# Mutating an antibody Fv against a bacterial HNH domain-containing protein

The target is an HNH domain-containing protein from bacteria: MTNNNNSILGYHSKYHSKPTNCQLCMRKISLTFHHLIPKKMHRRTFFRKTHTRDALNQGIWICRKCHSGLHKLFDEMTLAKQFNTLEKLKQNTAVQKHVTWVAKQKVTD

The starting Fv, numbered sequentially along each chain: VH: QVQLVQSGAEVKKPGASVKVSCKAFGYTFTDSLMHWVRQAPGQGLEWVGPIFLKDGDTKYAQKFQGRVTMTRDTSISTAYMELSRLRSDDTAVYYCARNVYSYKTGLSIVWGQGTMVTVSS VL: DIQMTQSPSSVSASVGDRVTIACRASQDINIVLNWYQQRPGKAPQLLIYAADSLASGVPSRFSGSGSGTDFTLTINSLQPEDFATYYCQQNLDEPYTFGGGTKLEIK

A model of the two together, with the target as the first chain:
């Protein structure tokens, strides 16, 4: 839904607007990029035929503990089909349990 | 904190439409997903679908597809659910609900008080 | 759709009793399960989320357990205010279906 005629090919959608805080637990800590449609799904014919390269490259910036938790809770097809937006992730109660635990962890470094 | 206040009870005839409102008070309206859930008298809970308040994106349970429309007006912090071509088995209390999360107090869900919709000939 | 089956449909118990309520999912839902309490004439309230986590303000006499397909809600030392209907709900795959409910009646 974004009208972004000025974006550089693909790179802006991945790295643009990196926040200072984890988008799930809100801690100020080192962040990793989570593709909302995980990269392993990008080579699937369904996703390649139904999504642009820019859409496949959409993601969120979350800490390693939040990122690992998502993959413990959901397989990659489930993430791609059911939890492909930040809001869907934030509203899931199992994600909230994990994120609450992460939010209480010490920020090392 | 967050409150959800719904519109009042409605009595409708079969074939009519009803539009239930859910006004949010408190924190940020557009940062969340609003769920709609209904409950027929003496029956269990049934999920109708959500609306993403930021962009208005929706997804409905298959049984309501084609009869339900969910919208919002962000300027007045209000979500709406409209159900058309009403049948007697649409008689139910309709609830709106959203998650409220605090890192200190944990998760809760805020529900509207419910809107009774009665469909009778 | 993921079907959620609750048992029993109703239970009668005394103040101080321990009550268990079961919920079974038609497929593996990991821990992505919520429990709700609904008192007569009121909106439901979140009781347990993610199978075993107490929602804000819920007394410690409530506990949840399970993963995969089989889940249990336990109420220790039943109180008069626990008279209500209890619902499970899977939150993994839309539509987010509810169980049929378990009505708890206090003797």
């Amino acid at each position: 839904m974004t009208n972004n005629n000025n974006s550089i090919l693909g790179y802006h959608s991945k790295y643009h607007s990196k926040p200072t805080n984890c988008q799930l637990c809100m801690r100020k800590i080192s962040l990793t990029f989570h593709h909302l449609i995980p990269k392993k799904m990008h080579r699937r014919t369904f996703f390649r035929k139904t999504h642009t390269r820019d859409a496949l490259n959409q993601g969120i910036w979350i800490c390693r503990k939040c990122h690992s938790g998502l993959h413990k809770l959901f397989d990659e097809m489930t993430l791609a089909k059911q939890f492909n937006t930040l809001e869907k992730l934030k509203q899931n109660t199992a994600v909230q349990k994990h994120v609450t635990w992460v939010a209480k962890q010490k920020v090392t470094d | 904190q967050v409150q959800l206040v719904q519109s009042g009870a409605e009595v409708k005839k079969p074939g009519a439409s009803v539009k239930v409102s859910c006004k949010a008070f408190g924190y940020t309206f557009t940062d969340s997903l609003m769920h709609w859930v209904r409950q027929a008298p003496g029956q269990g809970l049934e999920w109708v679908g959500p609306i993403f308040l930021k962009d208005g994106d929706t997804k409905y349970a298959q049984k309501f597809q084609g009869r339900v429309t969910m919208t919002r007006d962000t300027s007045i912090s209000t979500a709406y659910m409209e159900l058309s071509r009403l049948r007697s088995d649409d008689t139910a209390v309709y609830y709106c609900a959203r998650n409220v999360y605090s890192y200190k107090t944990g998760l809760s869900i805020v529900w509207g008080q419910g809107t009774m919709v009665t469909v009778s000939s | 759709d993921i079907q959620m089956t609750q048992s029993p449909s109703s239970v009668s118990a005394s103040v101080g009793d321990r009550v268990t309520i079961a919920c079974r999912a038609s497929q593996d839902i990991n821990i992505v399960l919520n429990w709700y309490q609904q008192r007569p004439g009121k909106a439901p309230q979140l009781l347990i989320y993610a199978a075993d986590s107490l929602a804000s303000g819920v007394p410690s006499r409530f506990s949840g357990s399970g993963s995969g397909t089989d889940f249990t809600l336990t109420i220790n030392s039943l109180q008069p205010e626990d008279f209500a209907t209890y619902y499970c709900q899977q939150n993994l795959d839309e539509p987010y279906t509810f169980g049929g409910g378990t009505k708890l009646e206090i003797k």

All structures and binding effects here are computed predictions, and none is an experimental measurement.

## 1. Light-chain N30Q

The starting Fv is our first template, the best design so far, on which each new design is built and against which it is judged. Its light-chain N30, in CDR-L1, hydrogen bonds to the backbone of target K72 and L73.

For N30Q, the model expects binding to fall sharply. No reliable bound arrangement emerges, and the template stays. Glutamine carries the same amide one carbon farther out, which suggests that reach matters when the partner is a fixed helical backbone.

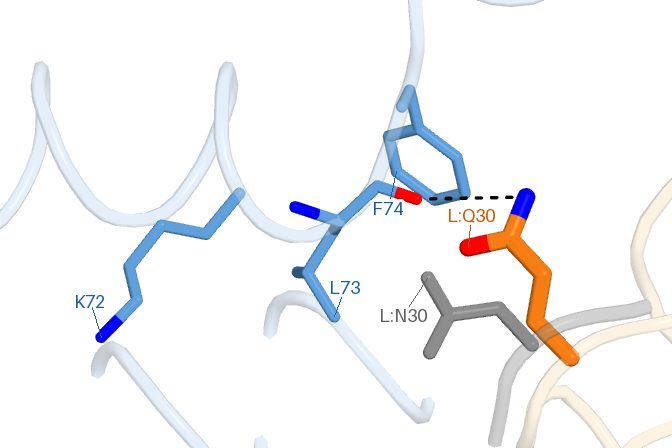
Light-chain N30Q, with the old side chain in gray, the new one in orange, and target K72, L73 and F74 in blue. Here and below, any dashes link polar atoms that lie close in one sampled model; the description keeps to bonds found in a majority of the models.

## 2. Light-chain A50E

Light-chain A50, in CDR-L2, rests against target A94 and K97. Introduce A50E and what you get is a steep decline in predicted binding.

The model cannot place this antibody with confidence, so A50 stays. A glutamate near a lysine may look attractive, but a space that suits a methyl group probably cannot hold a long, charged side chain.

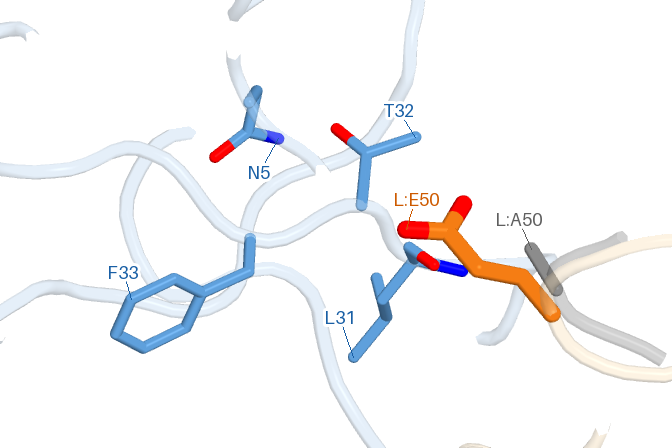
Light-chain A50E, with the old binder overlaid on the new pose and target N5, L31, T32 and F33 drawn.

## 3. Heavy-chain L107Q + light-chain D52W

Heavy-chain L107, in CDR-H3, lies against target T93, while light-chain D52, in CDR-L2, forms a salt bridge with target K97. In this binder, L107Q + D52W greatly reduces predicted binding.

The complex becomes uncertain, and neither mutation is kept. One makes a hydrophobic contact polar and the other replaces a charge partner with a bulky ring. Either could be responsible.

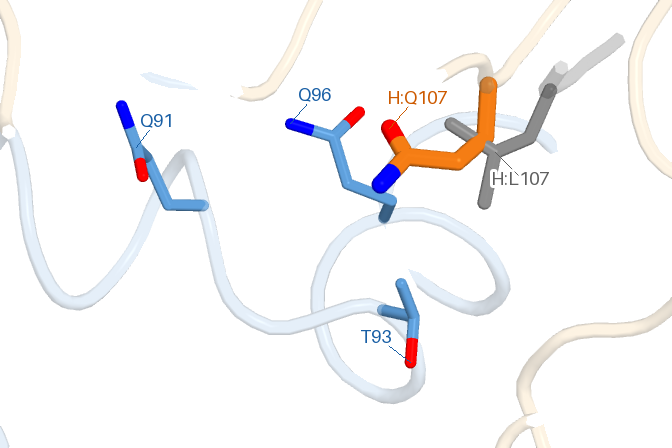
Heavy-chain L107Q with target Q91, T93 and Q96.

## 4. Light-chain N30D

Light-chain N30, which bonds to the backbone of target K72 and L73, now becomes an acid of nearly identical shape. Model output for N30D: severely impaired binding to the target.

There is no dependable pose, and N30 remains. Aspartate cannot donate a hydrogen bond to a backbone carbonyl as asparagine can. Together with N30Q, this suggests that the position needs both a donor and a short reach.

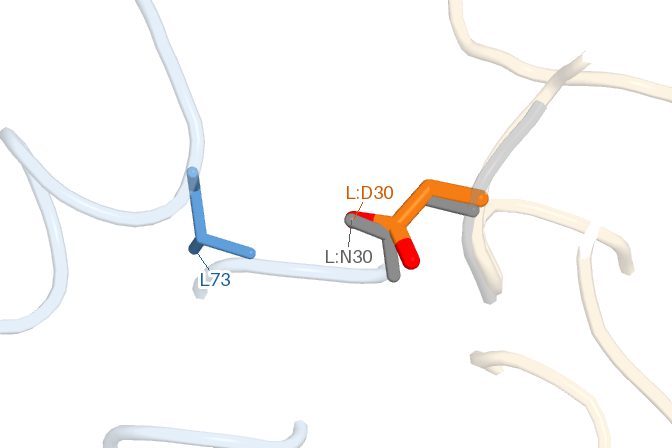
Light-chain N30D, with the old binder overlaid on the new pose and target L73 drawn.

## 5. Light-chain N91H

Light-chain N91, in CDR-L3, bonds through its backbone to target N92, and also hydrogen bonds to the backbone and side chain of target T93. As a result of N91H, predicted affinity is neither appreciably gained nor lost.

Histidine preserves those bonds and also leans against target N92. Its polar ring appears to do the amide's job without a net advantage, and the template keeps N91.

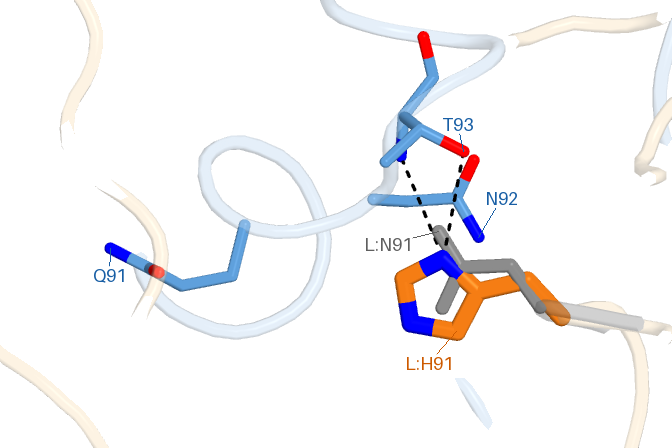
Light-chain N91H with target Q91, N92 and T93.

## 6. Heavy-chain F52Y

Heavy-chain F52, in CDR-H2, lays its ring against E87 and K88 of a target helix. For F52Y, the model expects binding to rise substantially, and this design becomes the template.

Tyrosine touches the same residues. Elsewhere, the backbone of light-chain E94 gains a hydrogen bond to target Q82, while light-chain N91 loses its bond to the backbone of target T93. A hydroxyl may suit the ring's charged surroundings, but it makes no identified bond to the target, so the local contacts do not explain the size of the gain.

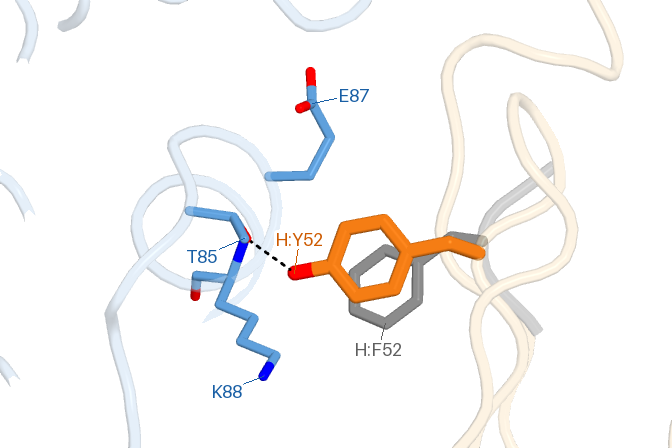
Heavy-chain F52Y with target T85, E87 and K88.

## 7. Light-chain V32T + N91P

Light-chain V32, in CDR-L1, touches target A94, and light-chain N91 hydrogen bonds to target N92 and T93. Introduce V32T + N91P and what you get is a large decline in modelled binding. The template is unchanged.

Threonine still meets target A94, and proline keeps the backbone bond to target N92, but the bond to target T93 disappears. That loss is a plausible cause, although a stiffer loop or the added polarity at position 32 could also contribute.

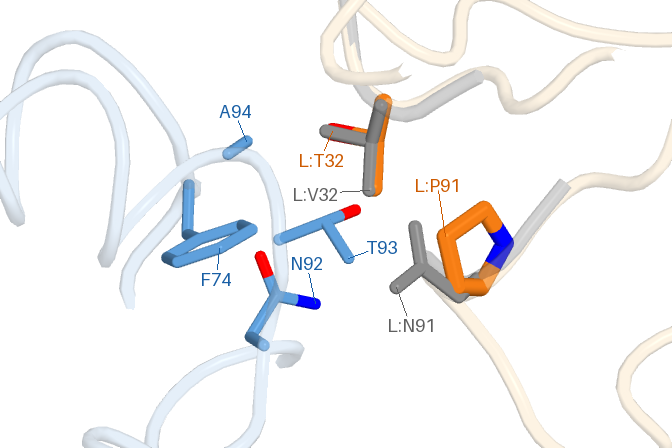
Light-chain V32T + N91P with target F74, N92, T93 and A94.

## 8. Heavy-chain Y52D + light-chain N91V

Heavy-chain Y52 covers target E87 and K88, while light-chain N91 bonds to target N92 and T93. In this binder, Y52D + N91V is predicted to reduce binding drastically.

The model finds no convincing complex, and both mutations are dropped. Aspartate removes the ring and may repel target E87, while valine has no side-chain group that can hydrogen bond to target T93. This design cannot separate the two effects.

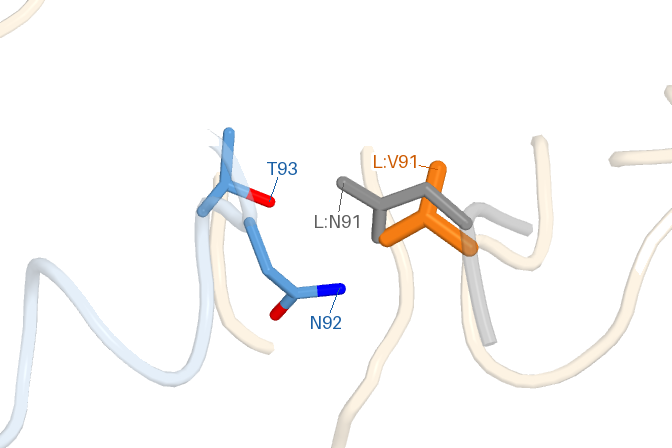
Light-chain N91V with target N92 and T93.

## 9. Heavy-chain L33F + light-chain D93N

Heavy-chain L33, in CDR-H1, contacts target Q91, and light-chain D93, in CDR-L3, hydrogen bonds to target Q82. Model output for L33F + D93N: improved binding to the target. Both mutations enter the template.

Phenylalanine spans target E87, K88 and Q91, while heavy-chain Y52 gives up its contact with K88. Light-chain N93 touches target Q82 without the former bond. Heavy-chain H35 gains a hydrogen bond to target Q91, and light-chain N91 regains its bond to the backbone of target T93. The ring's wider coverage may explain the gain, but neither mutation is tested alone.

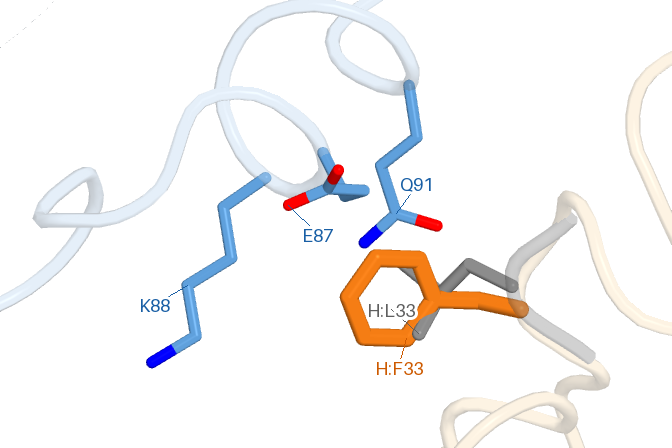
Heavy-chain L33F with target E87, K88 and Q91.

## 10. Heavy-chain F33E

Heavy-chain F33 now lies across target E87, K88 and Q91. As a result of F33E, predicted affinity toward the target drops, so F33 stays.

Of those residues, glutamate reaches only Q91. Heavy-chain S32 replaces H35 as a bonding partner of target Q91, heavy-chain Y52 returns to target K88, and light-chain N91 loses its bond to the backbone of target T93. The likely costs are reduced coverage of the helix and a negative charge near target E87.

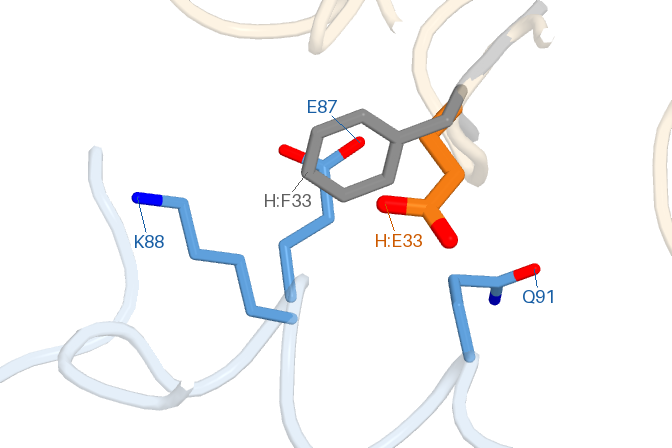
Heavy-chain F33E with target E87, K88 and Q91.

## 11. Light-chain Y49T

Light-chain Y49 is a framework residue that sits against target T93 and K97. For Y49T, the model expects binding to fall steeply, and the template keeps Y49.

Threonine touches target T93 but no longer reaches K97. Light-chain S53 picks up target K97, heavy-chain L107 meets target Q96, and the bond to target Q91 passes from heavy-chain H35 to S32. These adjustments apparently cannot replace a broad ring lying along the lysine side chain.

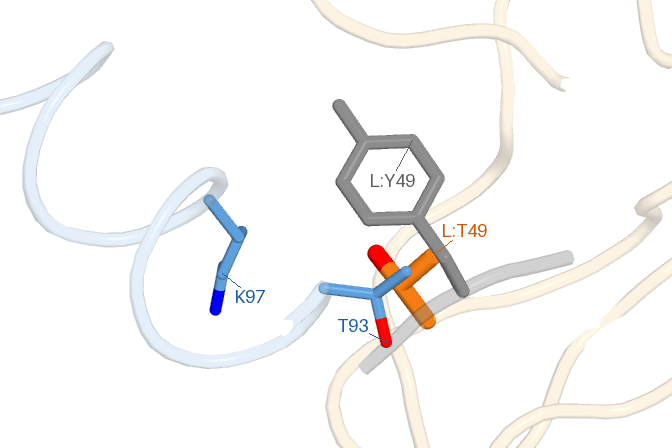
Light-chain Y49T with target T93 and K97.

## 12. Light-chain Y49D

The same light-chain tyrosine, in contact with target T93 and K97, now becomes aspartate. Introduce Y49D and what you get is a major decline in expected binding.

No trustworthy pose is found, and Y49 again stays. A negative charge might in principle pair with target K97, but both replacements suggest that the large aromatic surface is what counts here.

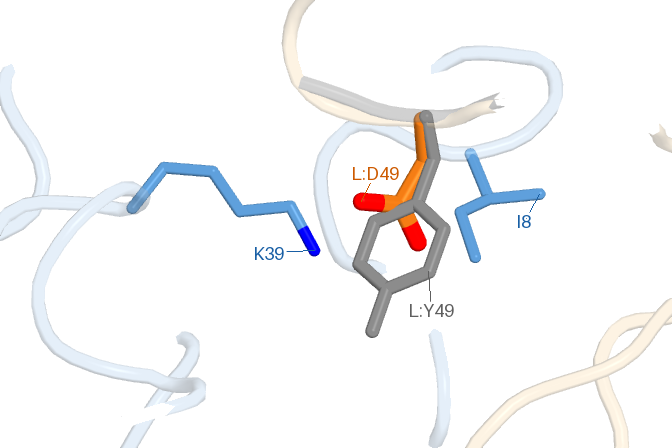
Light-chain Y49D, with the old binder overlaid on the new pose and target I8 and K39 drawn.

## 13. Light-chain E94N

Light-chain E94, in CDR-L3, hydrogen bonds through its backbone to target Q82. In this binder, E94N strongly reduces computed binding and is not carried forward.

Asparagine only grazes target Q82. Since the lost bond belongs to the backbone, the side chain probably acts indirectly, perhaps through loop shape or charge. The contacts alone do not settle which.

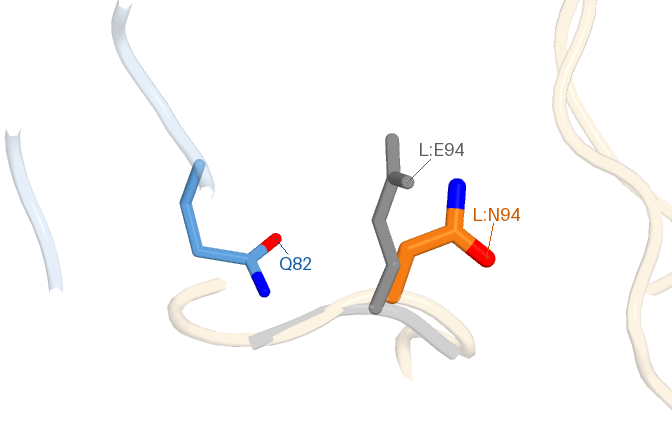
Light-chain E94N with target Q82.

## 14. Heavy-chain L107V

Heavy-chain L107, in CDR-H3, rests on target T93. Model output for L107V: improved binding to the target. This design becomes the template.

Valine contacts target Q96 instead. Heavy-chain N99 gains a hydrogen bond to Q96 and releases the backbone of target Q91. Heavy-chain S32 and the backbone of heavy-chain F33 now bond to Q91, while F33's packing against that residue and the bond from heavy-chain H35 disappear. A shorter side chain that is still hydrophobic may let the heavy-chain loops settle more favorably.

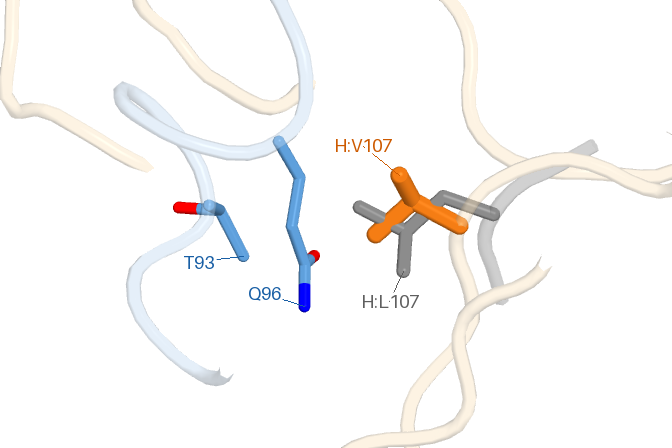
Heavy-chain L107V with target T93 and Q96.

## 15. Heavy-chain T58H

Heavy-chain T58, in CDR-H2, has no lasting contact with the target. As a result of T58H, modelled affinity is essentially neither gained nor lost.

Histidine does not engage the target either, probably because the position lies outside the interface. The template keeps T58.

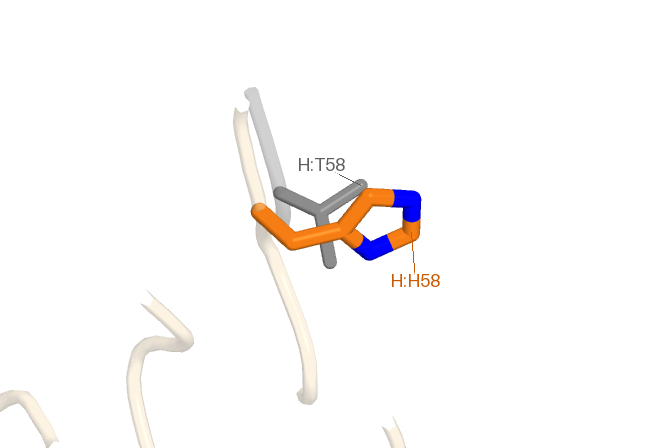
Heavy-chain T58H, with no target residue near enough to draw.

## 16. Heavy-chain D55S

Heavy-chain D55, also in CDR-H2, lacks a consistent partner on the target. For D55S, the model expects binding to hold, and the template stays as it is.

Serine finds no partner either, although heavy-chain F33 resumes its packing against target Q91. The charge at position 55 seems to contribute little.

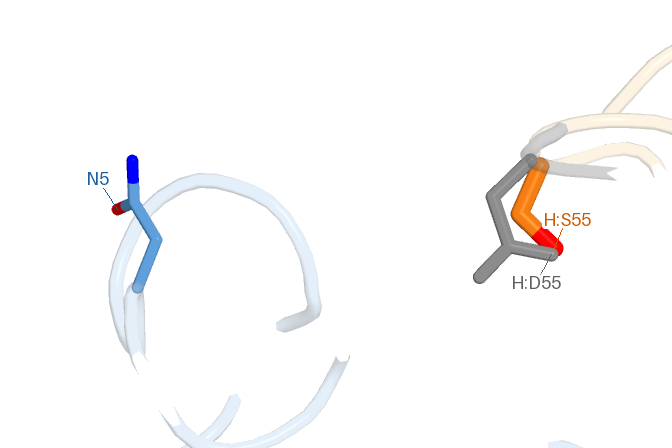
Heavy-chain D55S with target N5.

## 17. Light-chain N91D

In the current template, light-chain N91 bonds through its backbone to target N92 and also hydrogen bonds to target T93. Introduce N91D and what you get is no real shift in predicted binding, so N91 stays.

Aspartate retains these bonds and also bonds to the backbone of target T93. Heavy-chain F33 trades its backbone bond to target Q91 for a packing contact. Asparagine, histidine and aspartate can all accept a hydrogen bond, which may explain why all are tolerated. Compare light-chain N30, where the same substitution is costly and a donor is probably required.

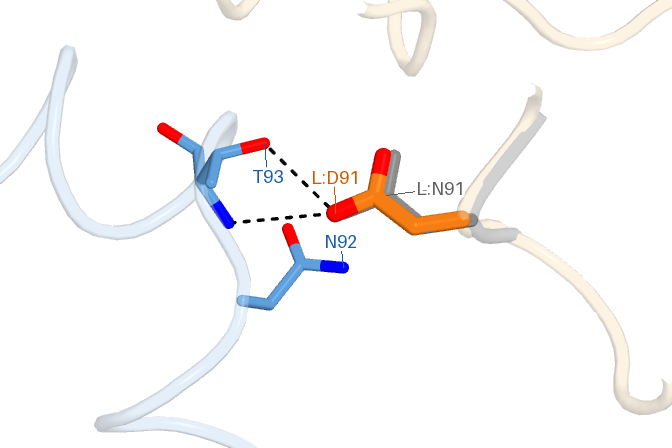
Light-chain N91D with target N92 and T93.

## 18. Heavy-chain D57N

Heavy-chain D57, in CDR-H2, makes no persistent contact with the target. In this binder, D57N does not noticeably alter predicted binding.

Asparagine is likewise unengaged, which suggests that this charge matters little to the interface. The template keeps D57.

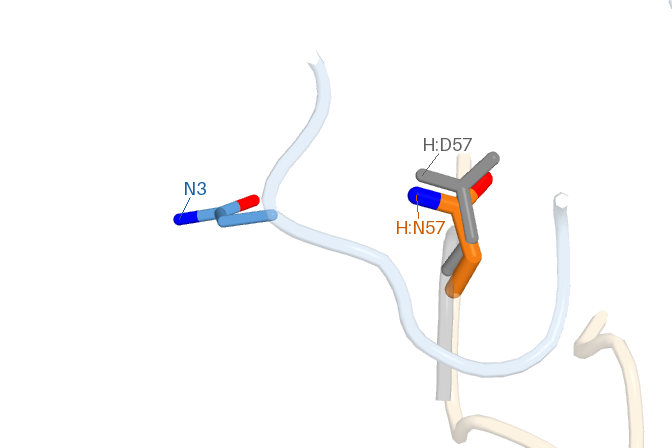
Heavy-chain D57N with target N3.

## The final design and what the target wants

The best overall is design 14, which carries heavy-chain L33F + F52Y + L107V and light-chain D93N. It is predicted to bind far better than the starting Fv, and its interface is modelled with confidence.

Its sequence: VH: QVQLVQSGAEVKKPGASVKVSCKAFGYTFTDSFMHWVRQAPGQGLEWVGPIYLKDGDTKYAQKFQGRVTMTRDTSISTAYMELSRLRSDDTAVYYCARNVYSYKTGVSIVWGQGTMVTVSS VL: DIQMTQSPSSVSASVGDRVTIACRASQDINIVLNWYQQRPGKAPQLLIYAADSLASGVPSRFSGSGSGTDFTLTINSLQPEDFATYYCQQNLNEPYTFGGGTKLEIK

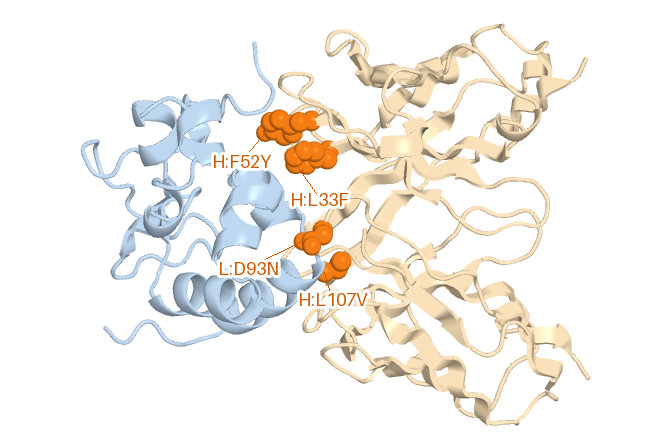
The whole final complex, with the target in pale blue, the binder in pale orange, and side chains that differ from the start as orange spheres.

On the heavy chain, the predictions favor aromatic rings against the target helix bearing E87 and K88, with phenylalanine at position 33 and tyrosine at 52. They also favor a compact hydrophobic valine at 107, beside target Q96. Hydrogen bonds surround these contacts: heavy-chain D31, S32 and F33 engage target Q91, heavy-chain N99 engages target Q96, and heavy-chain Y101 engages target T100. Of those bonding positions, only 33 is varied here.

On the light chain, they favor a short amide at 30 for the backbone of target K72, an aromatic ring at 49 against target T93 and K97, and a small side chain at 50. Position 91 appears to need a polar group that can bond to target T93, and glutamate is preferred over asparagine at 94, near target Q82. The salt bridge from light-chain D52 to target K97 persists, though its contribution is never isolated.

The predictions argue against lengthening or charging light-chain N30, crowding light-chain position 50, or replacing the interface rings with smaller polar or acidic residues, even beside a target lysine. The mutations at heavy-chain 55, 57 and 58, which lack stable target contacts, offer no predicted gain.